The target was a gamma-glutamylcyclotransferase AIG2-like domain-containing protein from Pseudoalteromonas.

Target sequence, possibly a single domain of the protein: MNKEVNQLFVYGSLAPGCANEHVLKPLAGDFETGWVKGKLYEQGWGAAMGYPGIELDAQGEWVQGFLFYSEQLTDYLHVLDGFEGLEYKREVCEVKKASGDMCIAYIYTLVKHA

Starting minibinder sequence: NLNPGDYYYVIYFNPPGQEDEPLGTFDELEEARKMLRHLLIAFEVPPEEIDRKIDEIIEDGEEVPLIRGNTLRVERRPR

Modelled complex:
Amino acid sequence: MNKEVNQLFVYGSLAPGCANEHVLKPLAGDFETGWVKGKLYEQGWGAAMGYPGIELDAQGEWVQGFLFYSEQLTDYLHVLDGFEGLEYKREVCEVKKASGDMCIAYIYTLVKHA
Amino acid sequence: NLNPGDYYYVIYFNPPGQEDEPLGTFDELEEARKMLRHLLIAFEVPPEEIDRKIDEIIEDGEEVPLIRGNTLRVERRPR
Repeated sequence: MNKEVNQLFVYGSLAPGCANEHVLKPLAGDFETGWVKGKLYEQGWGAAMGYPGIELDAQGEWVQGFLFYSEQLTDYLHVLDGFEGLEYKREVCEVKKASGDMCIAYIYTLVKHA
Repeated sequence: NLNPGDYYYVIYFNPPGQEDEPLGTFDELEEARKMLRHLLIAFEVPPEEIDRKIDEIIEDGEEVPLIRGNTLRVERRPR
């Protein structure tokens, strides 16, 4: 039950300096470095081939990315769902900040079809 | 022919298989146009078509298809 998640963890094309960073610009948000536990696939699989994707794994390696914070995030989530498409799912994860503090954020992870 | 001060705007963005979900309300026409431009750019609408599509969405109430099965529309509401 995620009552007020106002942060999004980005590790692929939405991240600062990456091809689609402009997608988040209307939200007037801020980025900071963060890490999640998992496995990063630099080129995805399935219809996501050629796009980065992650599988969360509490026993995995730290994957560096960015926390994006915006008060407008909640109203924009369905746009991001549509942008990411069906090969990604939105879920909640724990993110480690540079301070060592932990927080919760949304993340788009690869959909598994085993 | 529309006076911007007479209306506010609601943008609806719909991923495939979802009901109309508002993205937000915009008190100023230029705020609505700016958000529409951003969405059309993000969803890879050709740059030469963007201004025309914004006009069609706002003036005619056209529902615009986007890549990956998404749709975009605007509802004008009197103040």

All structures and binding effects here are model predictions, and experiments might show otherwise.

The first variant, A42Y, was predicted to weaken binding greatly. In the binder's first helix, A42 had only grazed target H22, V23 and F83, and with tyrosine there the binder could not be placed reliably on the target. The large, rigid ring probably needed more room than this spot offered. The starting design remained the baseline.

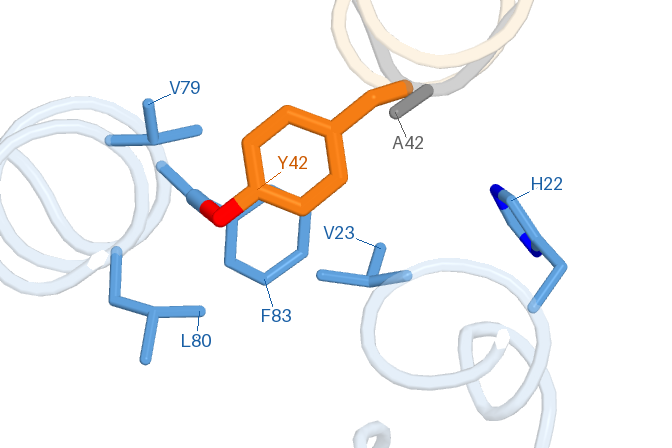
A42Y is shown with the old side chain in gray, the new one in orange, and target H22, V23, V79, L80 and F83 in blue. Throughout, dashed lines are the polar contacts of just the one model drawn; a bond that most other predictions lack is treated as absent in the text.

A42I, at the same position, was predicted to strengthen binding. Isoleucine packed against target V23 and F83, which alanine had scarcely reached. Nearby, binder L39 took over from binder F43 in contacting target V79. A medium-sized aliphatic side chain seemed to fill a hydrophobic gap that could not take tyrosine, and A42I entered the baseline.

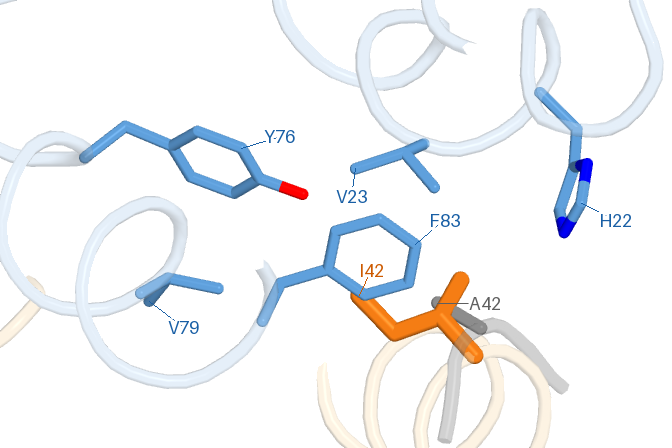
A42I is shown with target H22, V23, Y76, V79 and F83.

The replacement F13L was predicted to diminish binding. From the binder's first strand, F13 had rested against target H78, V79 and G82, with its backbone hydrogen-bonded to H78. Leucine only brushed H78 and V79, and the bond from the backbone of binder E21 to H78 also disappeared. Binder P16 gained contact with target L86, but this apparently could not make up for the broad surface of the aromatic ring.

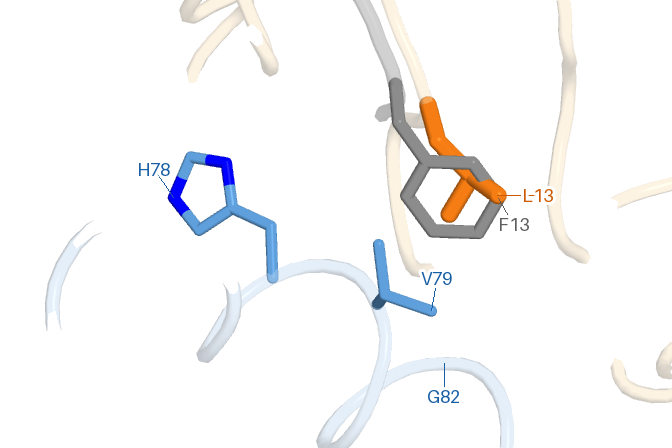
F13L is shown beside target H78, V79 and G82.

For F13T+L23S, the prediction was much weaker binding. Threonine kept only the contact with target V79. L23, in the binder's second strand, had lain against target Y76, H78 and V79, whereas serine merely skimmed D75, H78 and V79. Small polar side chains probably left this patch poorly covered, although the loss could not be divided between the replacements.

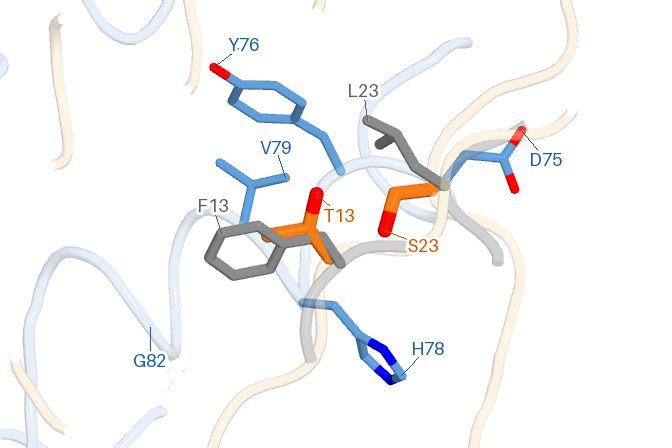
F13T+L23S is shown with target D75, Y76, H78, V79 and G82.

L39Y+F43I, both in the binder's first helix, was predicted to diminish binding sharply. In the baseline, L39 touched target V79 and F43 covered target G82 and F83. The variant had no dependable bound arrangement from which to read new contacts. Crowding by the tyrosine, loss of the phenylalanine ring, or both could have been responsible.

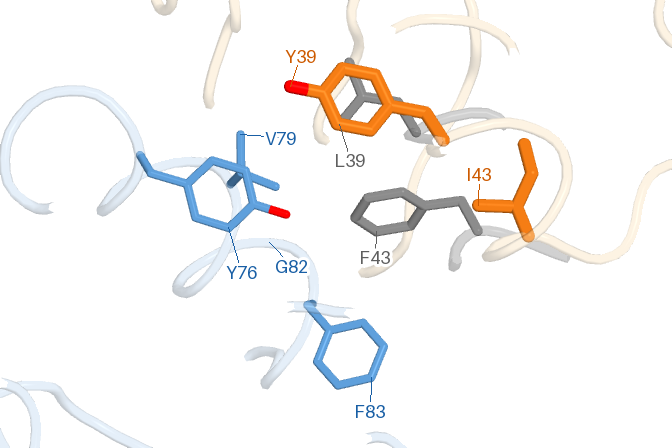
L39Y+F43I is overlaid on the baseline's pose, with target Y76, V79, G82 and F83.

With L23Y, binding was predicted to weaken greatly. Tyrosine still packed against target H78 and V79, but it lost leucine's contact with target Y76, and the backbone of binder E21 no longer bonded to H78. These modest changes did not fully explain so large an effect. The longer ring with its polar tip may have fitted poorly where leucine had sat.

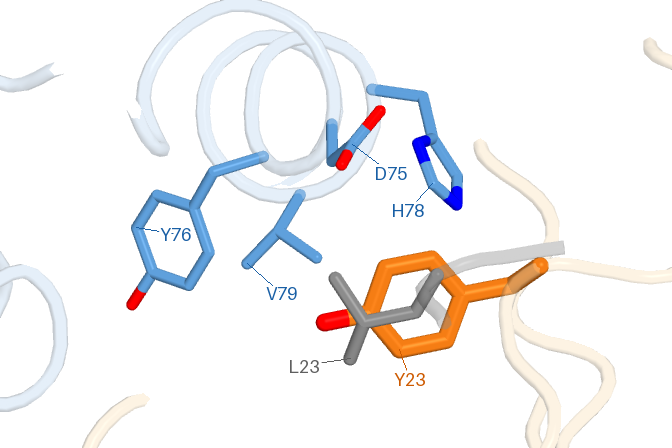
L23Y is shown near target D75, Y76, H78 and V79.

The variant L23R+H38Y was predicted to diminish binding severely. Binder H38, in the first helix, had nestled against target V23 and P26 while hydrogen-bonding to the V23 backbone and to target Y76. No trustworthy placement emerged for the variant. Tyrosine may have been too large to reproduce the histidine's bonds, and arginine brought a charge to where L23 had covered target V79, but neither effect was isolated.

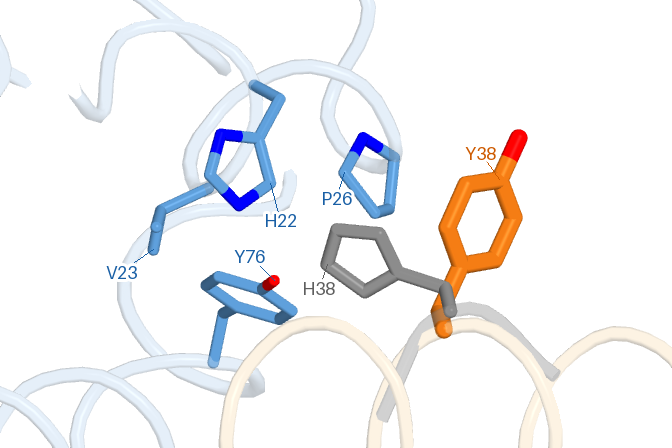
H38Y is shown with target H22, V23, P26 and Y76.

H38Q+L39I was predicted to weaken binding. Glutamine kept a hydrogen bond to target Y76, but bonded to the backbone of target P26 instead of V23 and gave up the packing against V23. Isoleucine touched target V79 as leucine had. Binder M35 and I42 gained contacts with Y76, while binder L23 lost its own and binder E21 lost its bond to target H78. The interface seemed to have settled into a less favorable arrangement, for which either replacement could have been responsible.

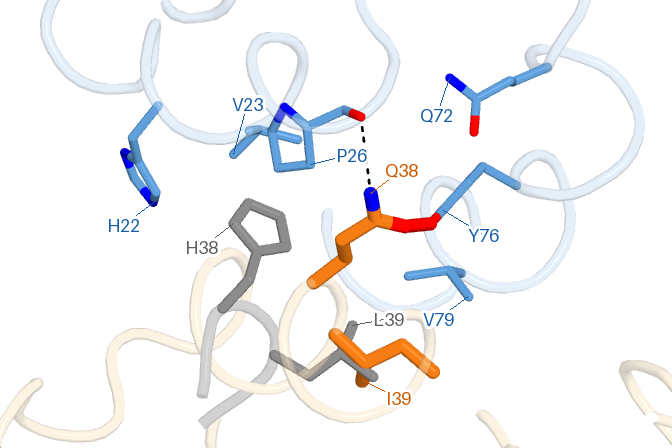
H38Q+L39I is shown among target H22, V23, P26, Q72, Y76 and V79.

F13Y was predicted to weaken binding drastically. The replacement added only a hydroxyl to the ring that had lain against target H78, V79 and G82, yet the complex could no longer be modelled with confidence. The ring probably occupied a snug site with no room or bonding partner for that group. Together with F13L, this suggested a narrow preference for phenylalanine.

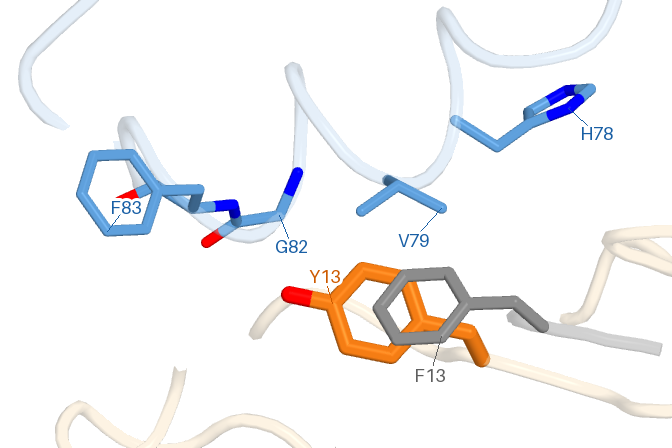
F13Y is shown with target H78, V79, G82 and F83.

E21K, in the binder's second strand, was predicted to boost binding. Glutamate had engaged target H78 through a backbone hydrogen bond. Lysine packed against H78, and the backbone of neighboring binder P22 now supplied a bond to it. Binder R68 also gained contact with target W45. The long hydrocarbon stretch of lysine may have given the histidine ring a better surface to rest on, though the charge reversal could also have mattered. The baseline now carried A42I+E21K.

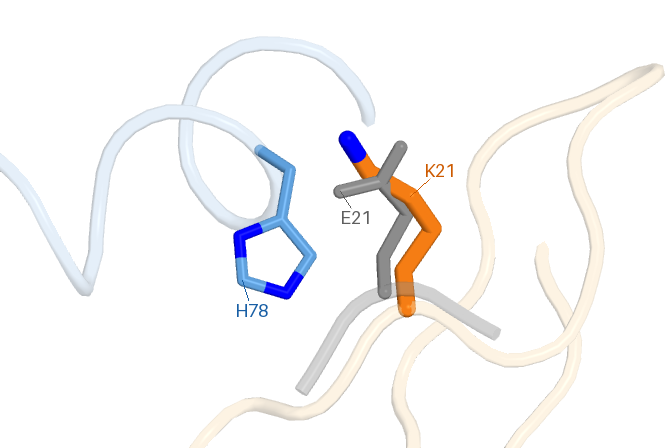
E21K is shown next to target H78.

Predicted binding diminished with H38L. Leucine retained contact with target P26, but lost the packing against target V23 and the hydrogen bonds to the V23 backbone and to Y76. Binder I42 and F43 picked up contacts with target F83 and V79, respectively, without offsetting the loss. This position appeared to need histidine's shape and polar ring atoms more than hydrophobic bulk alone.

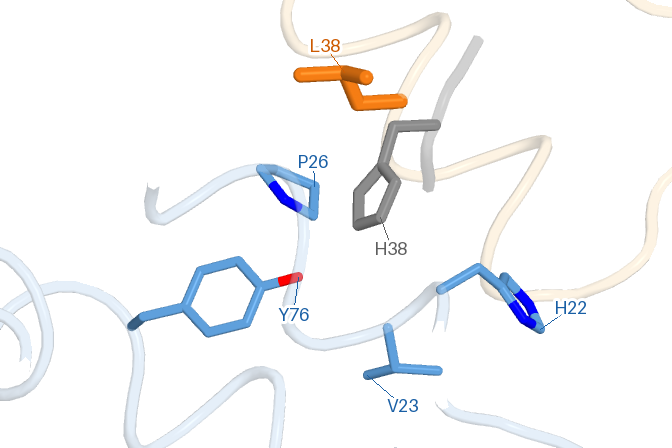
H38L is shown beside target H22, V23, P26 and Y76.

E48A, in the binder's second helix, was predicted to leave binding about the same. Neither glutamate nor alanine made a lasting contact with the target, which was consistent with the lack of effect. The baseline kept E48.

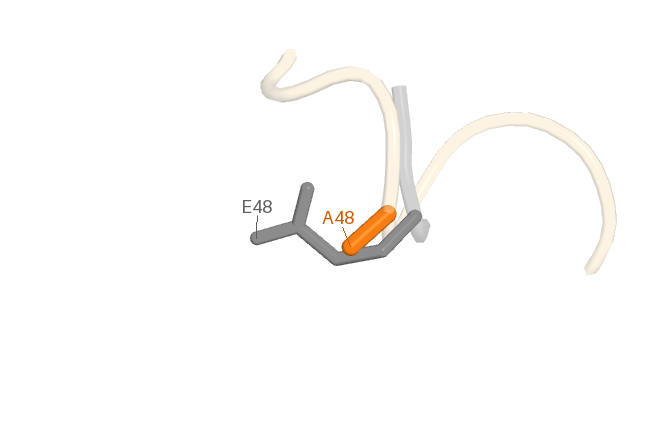
E48A is shown with no target residue near enough to draw.

The loop replacement D20S left predicted binding essentially unchanged. Neither side chain engaged the target consistently. Binder Q18 gained a hydrogen bond to target D81 while binder P22 lost its backbone bond to target H78, an exchange that seemed to matter little overall. The replacement was not carried forward.

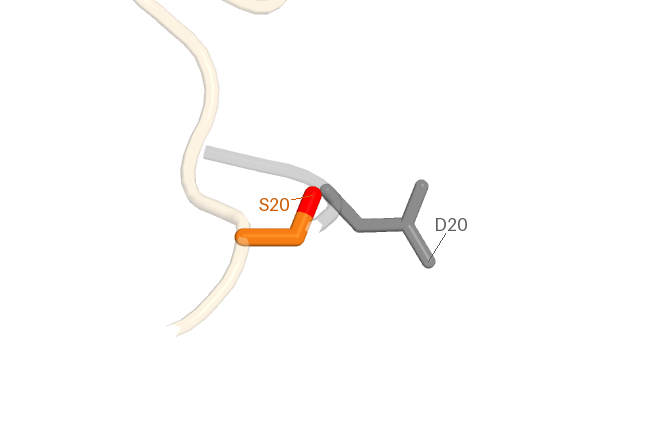
D20S is shown without target residues, as none lay close enough.

P4S+P15V was predicted to diminish binding. Binder position 4 had no persistent target contact before or after. P15, in the loop following the binder's first strand, had touched target H78, and valine reached both H78 and G82. The hydrogen bonds of binder Q18 and P22 shifted just as with D20S, so the contacts did not explain the decline. Losing either proline may have made a loop more flexible.

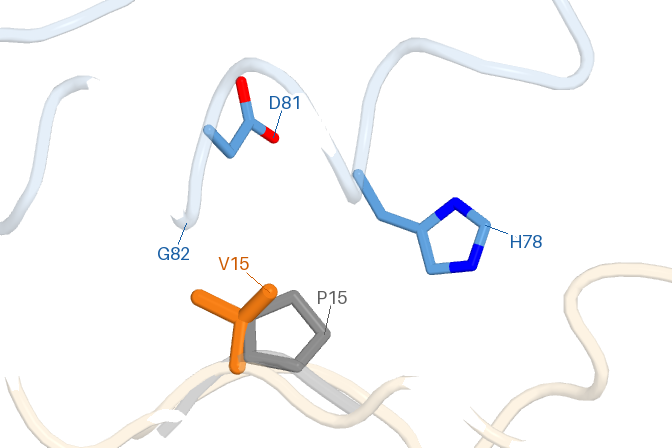
P15V is shown with target H78, D81 and G82.

P15Q was predicted to weaken binding greatly. Glutamine lay against target D81 instead of H78, and the backbone bond from binder P22 to H78 was lost. Proline probably served both as a compact partner for H78 and as a restraint on the loop. That reading also fitted the milder loss in the variant containing P15V, which kept the H78 contact.

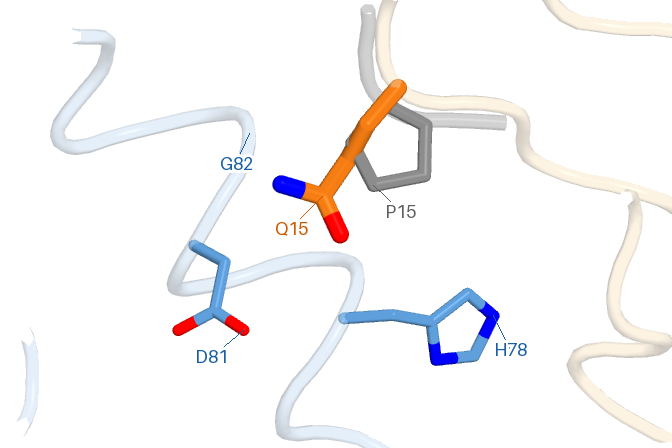
P15Q is shown near target H78, D81 and G82.

N14Q+I67M was predicted to strengthen binding. These positions, in the binder's first and third strands, made no stable contact with the target in either form. Elsewhere, binder Q18 gained a hydrogen bond to target D81, binder P22 lost its bond to target H78, and binder L23 drew away from target Y76 and H78. The Q18 bond had also appeared in variants that did not improve, so the contacts offered no clear explanation. An indirect adjustment of the strands was possible, and neither replacement could be credited alone. Both joined the baseline.

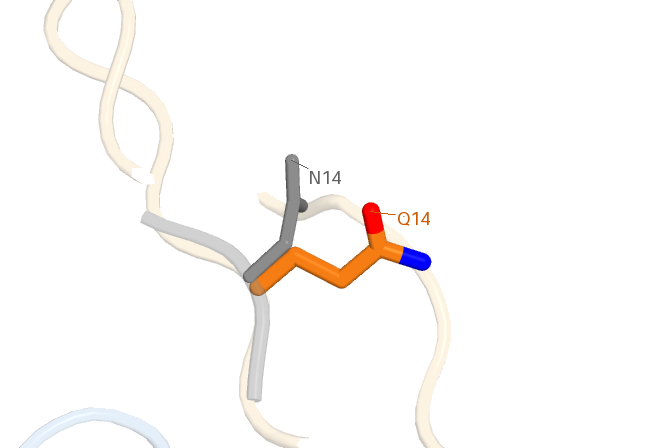
N14Q is shown with no target residue within drawing range.

The best design overall was A42I+E21K+N14Q+I67M, which had a confidently modelled interface and was predicted to bind much more strongly than the starting design.

Final sequence: NLNPGDYYYVIYFQPPGQEDKPLGTFDELEEARKMLRHLLIIFEVPPEEIDRKIDEIIEDGEEVPLMRGNTLRVERRPR

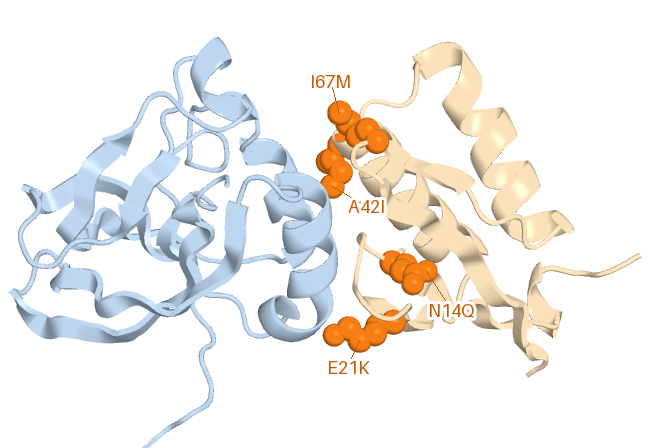
The whole final complex is shown with the target in pale blue, the binder in pale orange, and the side chains that differ from the start as orange spheres.

Overall, the predictions favored a binder that covered target V23, V79, G82 and F83 with closely sized nonpolar side chains. On the binder's helix, this meant isoleucine at 42 against V23, where alanine seemed too small and tyrosine too large. Histidine was preferred at 38, where it combined packing with hydrogen bonds to the target's V23 backbone and Y76. Keeping binder L39 and F43 was also favored, although neither was replaced alone.

Around target H78 and V79, the predictions favored phenylalanine at binder position 13, proline at 15, lysine at 21 and leucine at 23. Binder R68 and N70 bonded to the target backbone at F83 and G82, respectively, and binder Q18 to target D81, but no replacements were tried at these positions. Binder Q14 and M67 were favored as a pair for reasons that remained unclear, while the replacements at 20 and 48 made little difference. The changes to avoid, according to the predictions, were tyrosine at 13, 23 or 42, a smaller side chain at 13, small polar residues at 13 and 23 together, and loss of the histidine at 38 or the proline at 15.